The target is a probable bacterial nicotinate-nucleotide adenylyltransferase.

Target sequence: MRVGLFFGTFNPLHNAHIGICNKLLEKKLIDEVWLVPTPHSPDKNPEKLIDISIRLDMINLVIDKIRNVKVSEIELGMKKPNFTYLTLKELKKKFPHNEFVVIMGEDNFLNFDTWKNNKFINSNFQIIPYPRSKRSTNDIFDDYFDISSSAIRDLVKRNSDISDLVPEVIGNYIKRKALYR

Starting binder: QLSKKLRKGIKKAIKLAKKLKAKNKKNAKAYKKLAKALKKLLKSGGSDRPTKNSLKRILYRFIRVVEEDGSGIEGMSREEVIQELRQIIRAAQ

Modelled complex:
């Protein structure tokens, strides 16, 4: 089975994440998508990353309604820092019959040569980039995905409407739990 | 060893980079760099998978240069050049 691995903090999960998953599955590029949330902030302000259990709650509210999208908690049991190449090694060890494909944003893909052990990843895994802006379109994706978790968090802090940026269940969860305030 | 299809795609991209270099003095250095990277990839490619990933990365940079350039080549508009590069990316999946 071909599994697309979608790494991120998902803080929160939003409509761009979902749109990317749906497009990959629609184009039959992969059989399943696994969201791979990181428990720790790799290079950002740590006070902006809410607890992993809360992020998993929000992910699970959404993916139960989406065929062929799952979450992998693999990084929760791994030592810091969460380098992608180490996660990929562990996933291949645990699931030797799956073919893993790396899903990453186009800007990350263009800067991929700065990643730890990028040659291992480049040699052993197919990489499918997705566009983040209108200027970054590619042939796999007809649309661009111009939603970011940080923009959502800023809007919530300002008491601004986010209903077009996240699924309704995520928006309601953020309100109910007073997240990102 | 690279597949015939992948080698054909790389050679096509090299030809486009050389034509754009000749027609666009403003971005000639960028197109020269892209052509050099593609030639190196063609000669040093050990297997298809790492070559496919590297080709895609070079071609996404190539598209960005063409978008900023705003011009095409003789017989091909800017949009037609971008479409050709995207076809090569699709074939590299």
């Amino acid at each position: 089975m071909r599994v697309g691995l979608f790494f991120g903090t998902f803080n929160p999960l939003h409509n761009a994440h979902i749109g990317i998953c749906n497009k990959l599955l629609e184009k039959k590029l992969i059989d399943e998508v696994w969201l791979v949330p990181t428990p720790h902030s790799p290079d950002k302000n740590p006070e902006k990353l809410i607890d992993i259990s809360i992020r998993l709650d929000m992910i699970n509210l959404v993916i139960d309604k989406i065929r062929n999208v799952k979450v992998s908690e693999i990084e929760l049991g791994m030592k810091k820092p969460n380098f992608t190449y180490l996660t990929l090694k562990e996933l291949k060890k645990k699931f030797p019959h799956n073919e893993f494909v790396v899903i990453m944003g186009e800007d990350n893909f263009l800067n991929f040569d700065t990643w730890k052990n990028n040659k291992f990843i480049n040699s052993n895994f197919q990489i499918i980039p997705y566009p983040r802006s209108k200027r970054s379109t590619n042939d796999i994706f007809d649309d661009y995905f111009d939603i970011s978790s940080s923009a959502i968090r800023d809007l919530v802090k300002r008491n601004s409407d986010i209903s077009d940026l996240v699924p309704e269940v995520i928006g309601n969860y953020i309100k109910r739990k007073a997240l990102y305030r | 060893q690279l597949s015939k299809k992948l080698r054909k795609g790389i050679k096509k991209a090299i030809k486009l980079a050389k034509k754009l270099k000749a027609k666009n003095k403003k971005n000639a250095k960028a197109y020269k760099k892209l052509a050099k990277a593609l030639k190196k990839l063609l000669k040093s490619g050990g297997s298809d998978r790492p070559t496919k990933n590297s080709l895609k990365r070079i071609l996404y940079r190539f598209i960005r240069v063409v978008e900023e350039d705003g011009s095409g080549i003789e017989g091909m508009s800017r949009e037609e050049v971008i479409q050709e590069l995207r076809q090569i990316i699709r074939a590299a999946q």

All structures and outcomes here come from computer prediction, and real binding may differ.

## Mutant 1

Q: How would you characterise the impact of N53F+R90I on the bound state?

A: It is predicted to be greatly destabilised, so the starting design remains the incumbent, the best so far. In that design, Asn53 on helix 3 hydrogen-bonds to the target backbone at Asn122, Phe125 and Ile127, while Arg90 on helix 4 forms a salt bridge with target Asp139. Neither hydrophobic replacement can make such bonds, and no reliable complex emerges. Either substitution could be responsible.

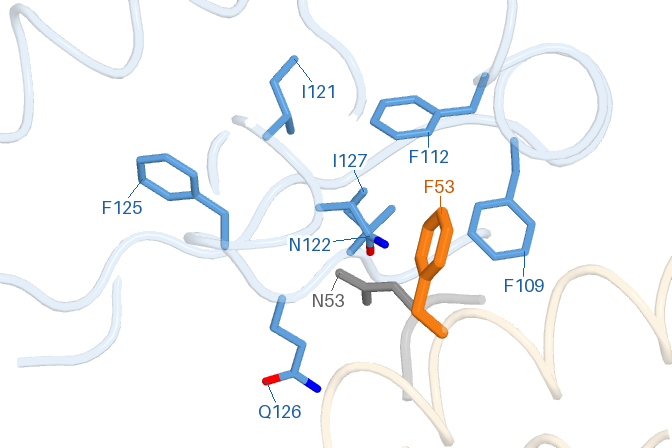
N53F near target Asn122, Phe125 and Ile127, with the old side chain gray, the new one orange and target residues blue. Dashes in these pictures mark polar contacts in a single prediction; the discussion ignores those that don't recur across predictions.

## Mutant 2

Q: Does R49Q+N53S+R61F leave the binder binding better or worse than the incumbent?

A: Far worse, by prediction, with no trustworthy pose. The binder gives up Arg49's salt bridge to target Glu99 and Arg61's hydrogen bond to the backbone of target Leu110. Serine may also be too short to replace Asn53's bonds, though the three effects cannot be separated.

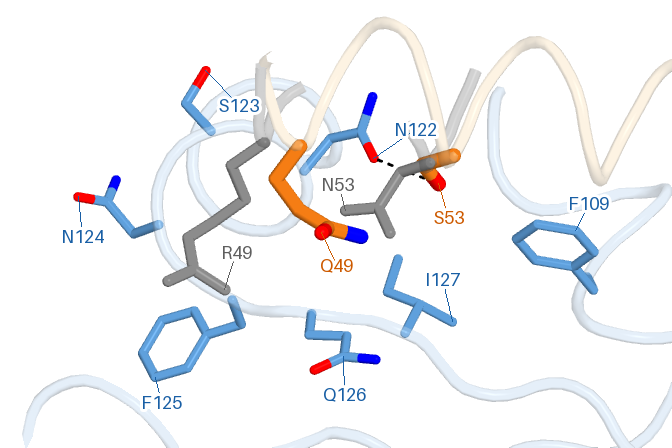
R49Q and N53S beside target residues Asn122 to Ile127.

## Mutant 3

Q: Does I63F strengthen the binder's hold on the target?

A: No, predicted binding stays roughly where it was, and the incumbent stands. Ile63, on helix 3, has no steady target contact. The larger phenylalanine reaches target Thr137, but that packing alone seems to add little.

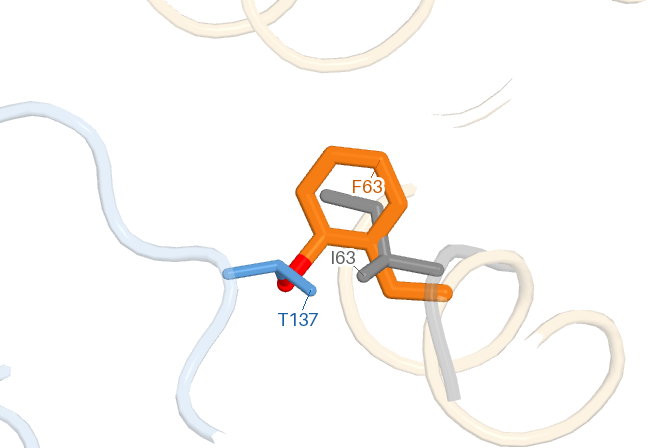
I63F beside target Thr137.

## Mutant 4

Q: What does R57Y do to the bound state?

A: It is predicted to destabilise it, so Arg57 stays. Both side chains rest against target Phe109 and Leu110, and tyrosine adds a hydrogen bond to target Asp113. Elsewhere, binder Tyr60 leaves target Asn138 and binder Arg90 loses its salt bridge. Perhaps the rigid ring shifts how the binder sits, whereas arginine can bend to fit.

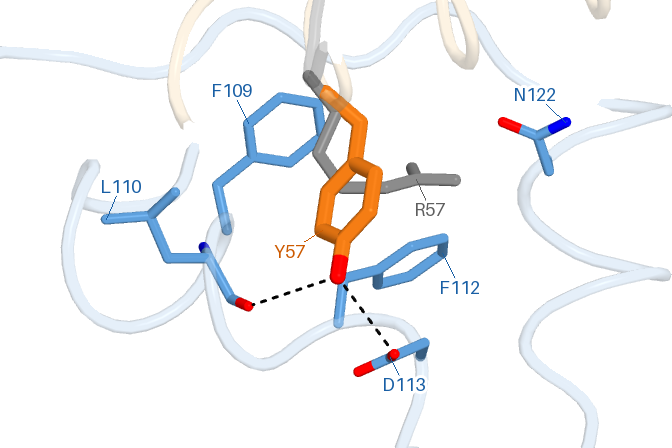
R57Y with target Phe109, Leu110 and Asp113.

## Mutant 5

Q: Is binding better or worse with P50R+N53Q+Q87K?

A: Worse, as modelled, and the mutant is dropped. Binder Gln53 keeps asparagine's backbone bonds, Arg50 hydrogen-bonds to target Ser123 where proline's backbone bonded to Asn122, and Lys87 loses a glancing contact with target Asp139. Binder Lys56 abandons target Phe109 and Ile127 for a salt bridge with Asp139, and binder Arg49 loses its own bridge. The longer side chains at 50 and 53 may displace their neighbours.

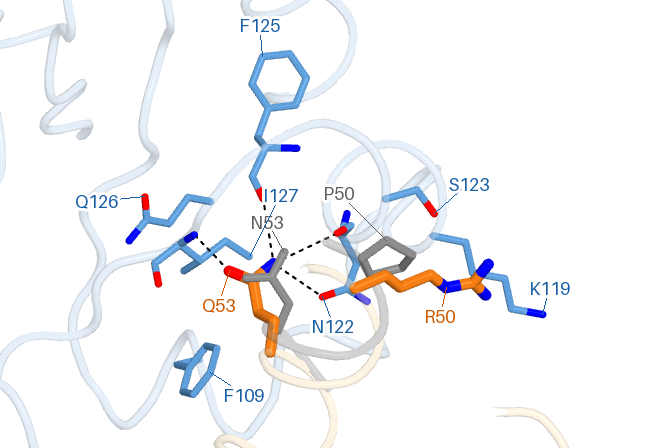
N53Q and P50R near target Asn122, Ser123 and Ile127.

## Mutant 6

Q: Does K56E+R57Y tighten the binder's grip?

A: No, predicted binding is much weaker, with no dependable complex, and the incumbent stays. Binder Lys56 lies against target Phe109 and donates a hydrogen bond to the Ile127 backbone. Glutamate cannot donate that bond and brings negative charge to an acidic surface. Since R57Y alone is less damaging, K56E probably adds to the harm.

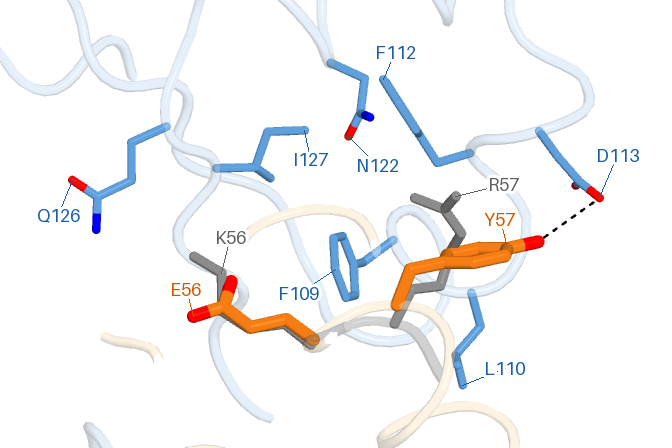
R57Y and K56E near target Phe109, Leu110 and Ile127.

## Mutant 7

Q: How does R64L+R86N affect the bound state?

A: Its predicted stability is about the same, so neither substitution is kept. Binder Arg64 bridges to target Glu106 and Asp107, whereas leucine only grazes Glu106 and Leu110. Binder Asn86 trades arginine's bridge with target Asp139 for a hydrogen bond to the Thr137 backbone and packing against Asn138. The new contacts may compensate, or these bridges may be worth little.

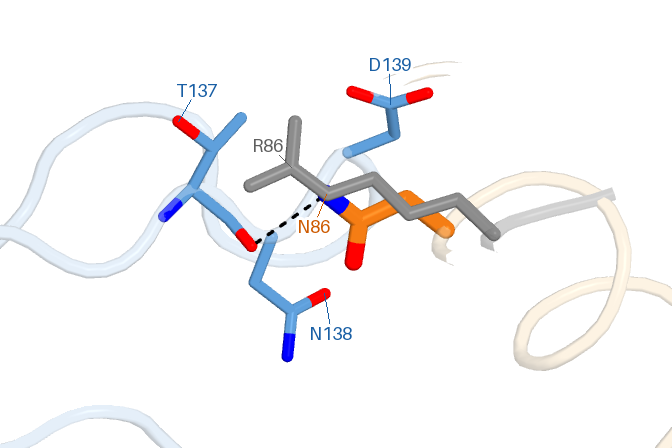
R86N with target Thr137, Asn138 and Asp139.

## Mutant 8

Q: Does R90K bind better or worse than the incumbent?

A: Neither; predicted binding is about equal, and Arg90 stays. Lysine keeps the charge but only brushes target Asp139, suggesting that arginine's salt bridge is dispensable.

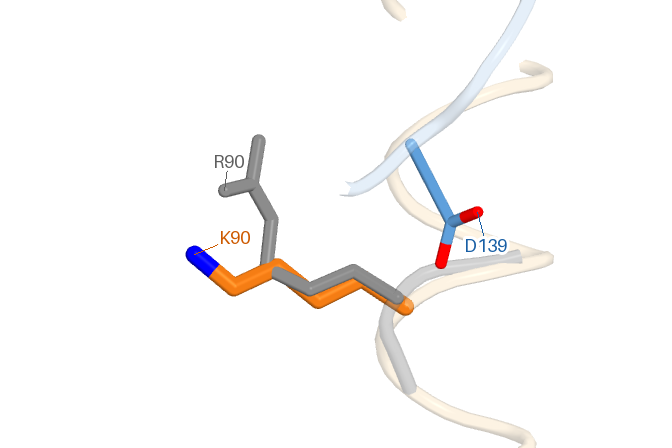
R90K beside target Asp139.

## Mutant 9

Q: Does N53P+E67Q strengthen the binder's hold?

A: No, it is predicted to weaken greatly, leaving no credible pose, and the incumbent stands. Binder Glu67 has only a faint contact with target Arg135 to lose. Proline is the likelier cause, though untested alone: it removes Asn53's hydrogen bonds and may distort helix 3.

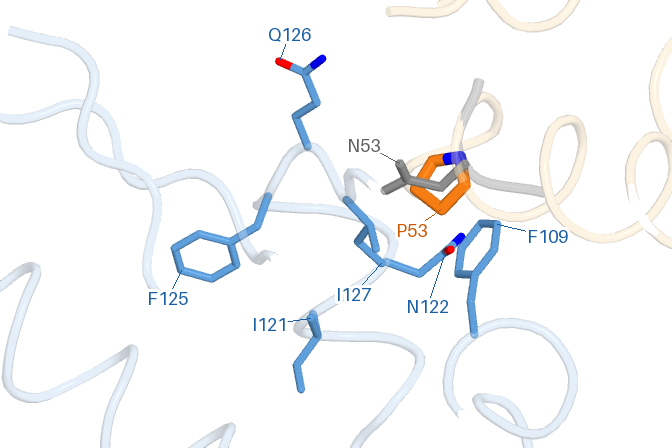
N53P, laid onto the earlier design's pose, near target Asn122, Phe125 and Ile127.

## Mutant 10

Q: What is the impact of R61L+E67Y+R90H on the bound state?

A: It is predicted to be severely destabilised, with no convincing pose, and the mutant is discarded. Leucine cannot reproduce binder Arg61's hydrogen bond to the target Leu110 backbone. Tyr67 adds bulk near target Arg135, and His90 probably cannot keep the bridge to target Asp139. Mutant 8 makes that last loss an unlikely explanation by itself.

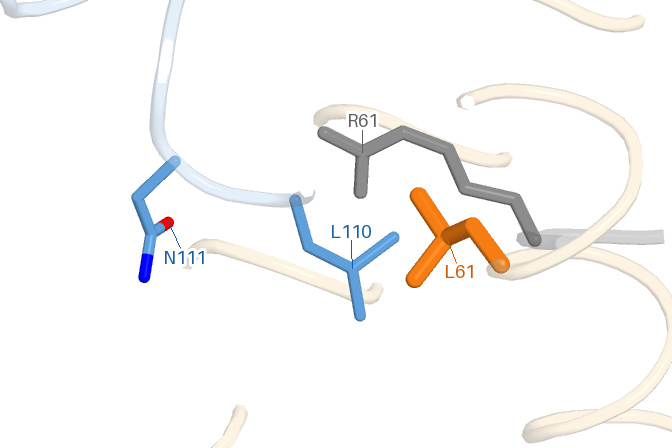
R61L beside target Leu110 and Asn111.

## Mutant 11

Q: With Y60W+R61Q+Q93R, does the binder hold the target more or less tightly than the incumbent does?

A: Less tightly, by prediction, so the incumbent remains. Binder Trp60 keeps tyrosine's contacts with target Phe109 and Pro129, loses Asn138, and reaches Glu106, Tyr130 and Pro131. Binder Arg93 still meets target Ile140 and adds a salt bridge to Asp139. Gln61 packs against target Leu110 without arginine's backbone bond, a loss that may outweigh the gains.

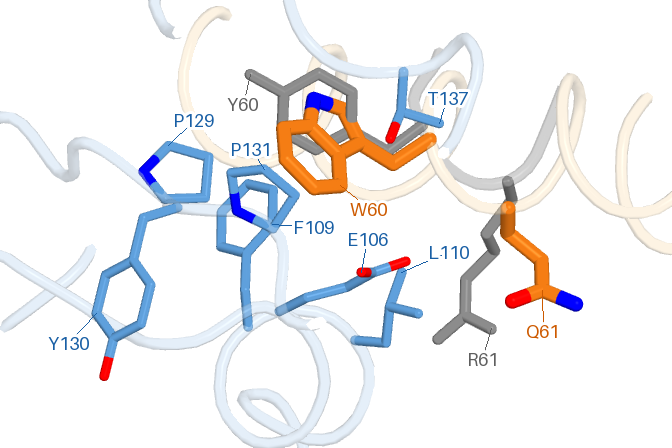
Y60W and R61Q with target Phe109, Leu110 and Pro129.

## Mutant 12

Q: Does L41Y strengthen how the binder holds the target?

A: Yes, predicted binding strengthens, and this becomes the incumbent. Position 41, on helix 2, has no steady target contact as either residue. Yet binder Thr51 now hydrogen-bonds to the target Asn122 backbone and packs against Ser123 and Asn124, while binder Arg49 lets go. The effect appears indirect, perhaps through repacking within the binder.

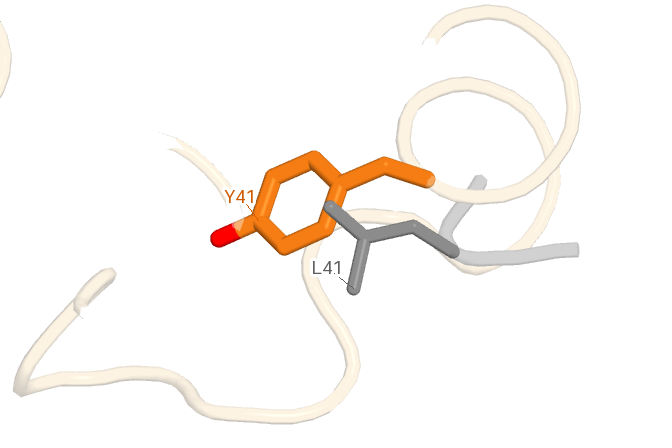
L41Y, with no target residue close enough to draw.

## Mutant 13

Q: How would you describe the effect of R49Q+P50A+I82L on the bound state?

A: It is predicted to be stabilised, and all three substitutions join Tyr41 in the incumbent. Binder Gln49 packs against target Ser123, Phe125 and Gln126, where arginine had become idle. Pro50 only skims target Ser123; Ala50 packs against it and bonds backbone to backbone with Asn122, plausibly because alanine has the amide hydrogen that proline lacks. Binder Thr51's contacts disappear, and position 82 has no steady contact before or after. No single substitution can take the credit.

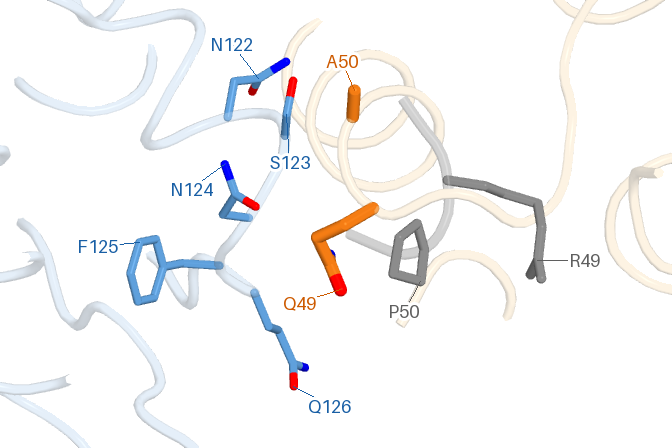
R49Q and P50A along target residues Asn122 to Gln126.

## Mutant 14

Q: Does G46S+I63F leave binding better or worse?

A: Better, as computed, and both are carried forward. Binder loop position 46 makes no steady contact either way, while Phe63 again reaches target Thr137. Binder Tyr60 also gains Thr137 and Lys56 gains target Pro129, although binder Arg78 approaches the like-charged target Arg135. I63F alone was about neutral, so the gain may depend on Ser46 or on the earlier substitutions.

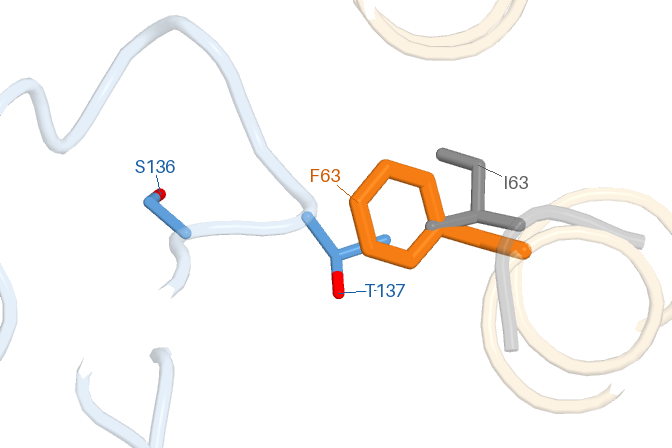
I63F with target Ser136 and Thr137.

## Mutant 15

Q: Does N24S+K56S+Q87K give the binder a firmer hold?

A: No, predicted binding gets weaker, and the incumbent stays. Binder positions 24 and 87 have no steady target contact before or after. Ser56 still touches target Phe109 but loses lysine's contact with Pro129 and its bond to the Ile127 backbone, and binder Gln93 loses its backbone bond to target Gln126. Shortening Lys56 is the most plausible cause.

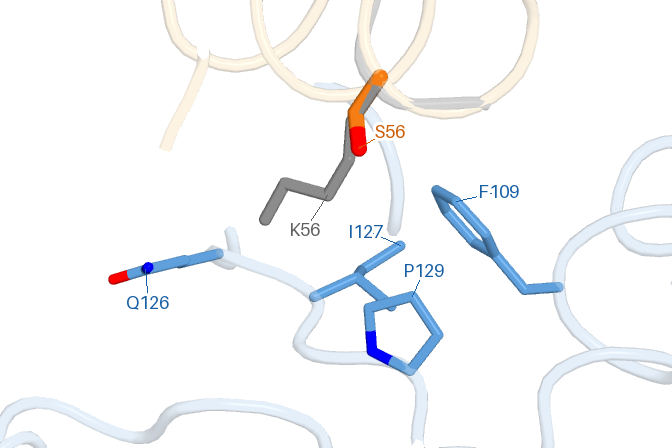
K56S with target Phe109, Ile127 and Pro129.

## What the target wants

The best design is mutant 14, carrying L41Y+G46S+R49Q+P50A+I63F+I82L, and it is predicted to bind far better than the starting design.

Final binder: QLSKKLRKGIKKAIKLAKKLKAKNKKNAKAYKKLAKALKKYLKSGSSDQATKNSLKRILYRFFRVVEEDGSGIEGMSREEVLQELRQIIRAAQ

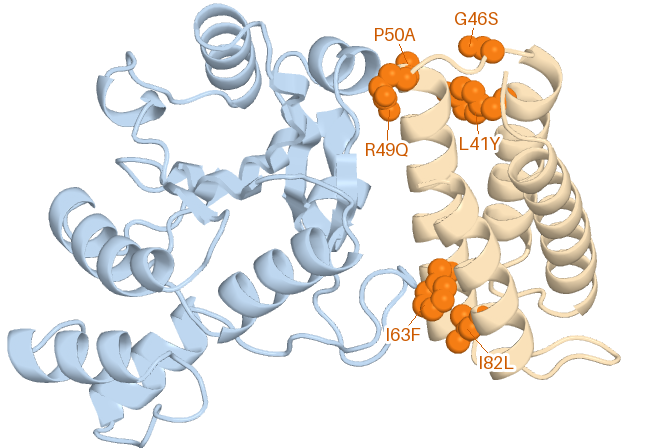
The final complex, with the target pale blue, the binder pale orange and side chains that differ from the start as orange spheres.

The predictions favor a binder whose helix 3 hydrogen-bonds to exposed target backbone: Asn53 to Asn122, Phe125 and Ile127, Lys56 to Ile127, and Arg61 to Leu110. Every mutant altering one of these binder residues fares worse, though always alongside other substitutions. Binder Arg57 and Tyr60 supply a flexible chain and an aromatic ring over the target's hydrophobic Phe109, Leu110 and Pro129.

At the edges, the favored combination has binder Gln49 and Ala50 against the target's Asn122 to Gln126 stretch and Phe63 against target Thr137, with Tyr41 helping indirectly. Salt bridges from binder positions 64, 86 and 90 appear more negotiable. The predictions argue against tyrosine at 57, acidic or short side chains at 56, and trading away backbone hydrogen bonds for extra packing.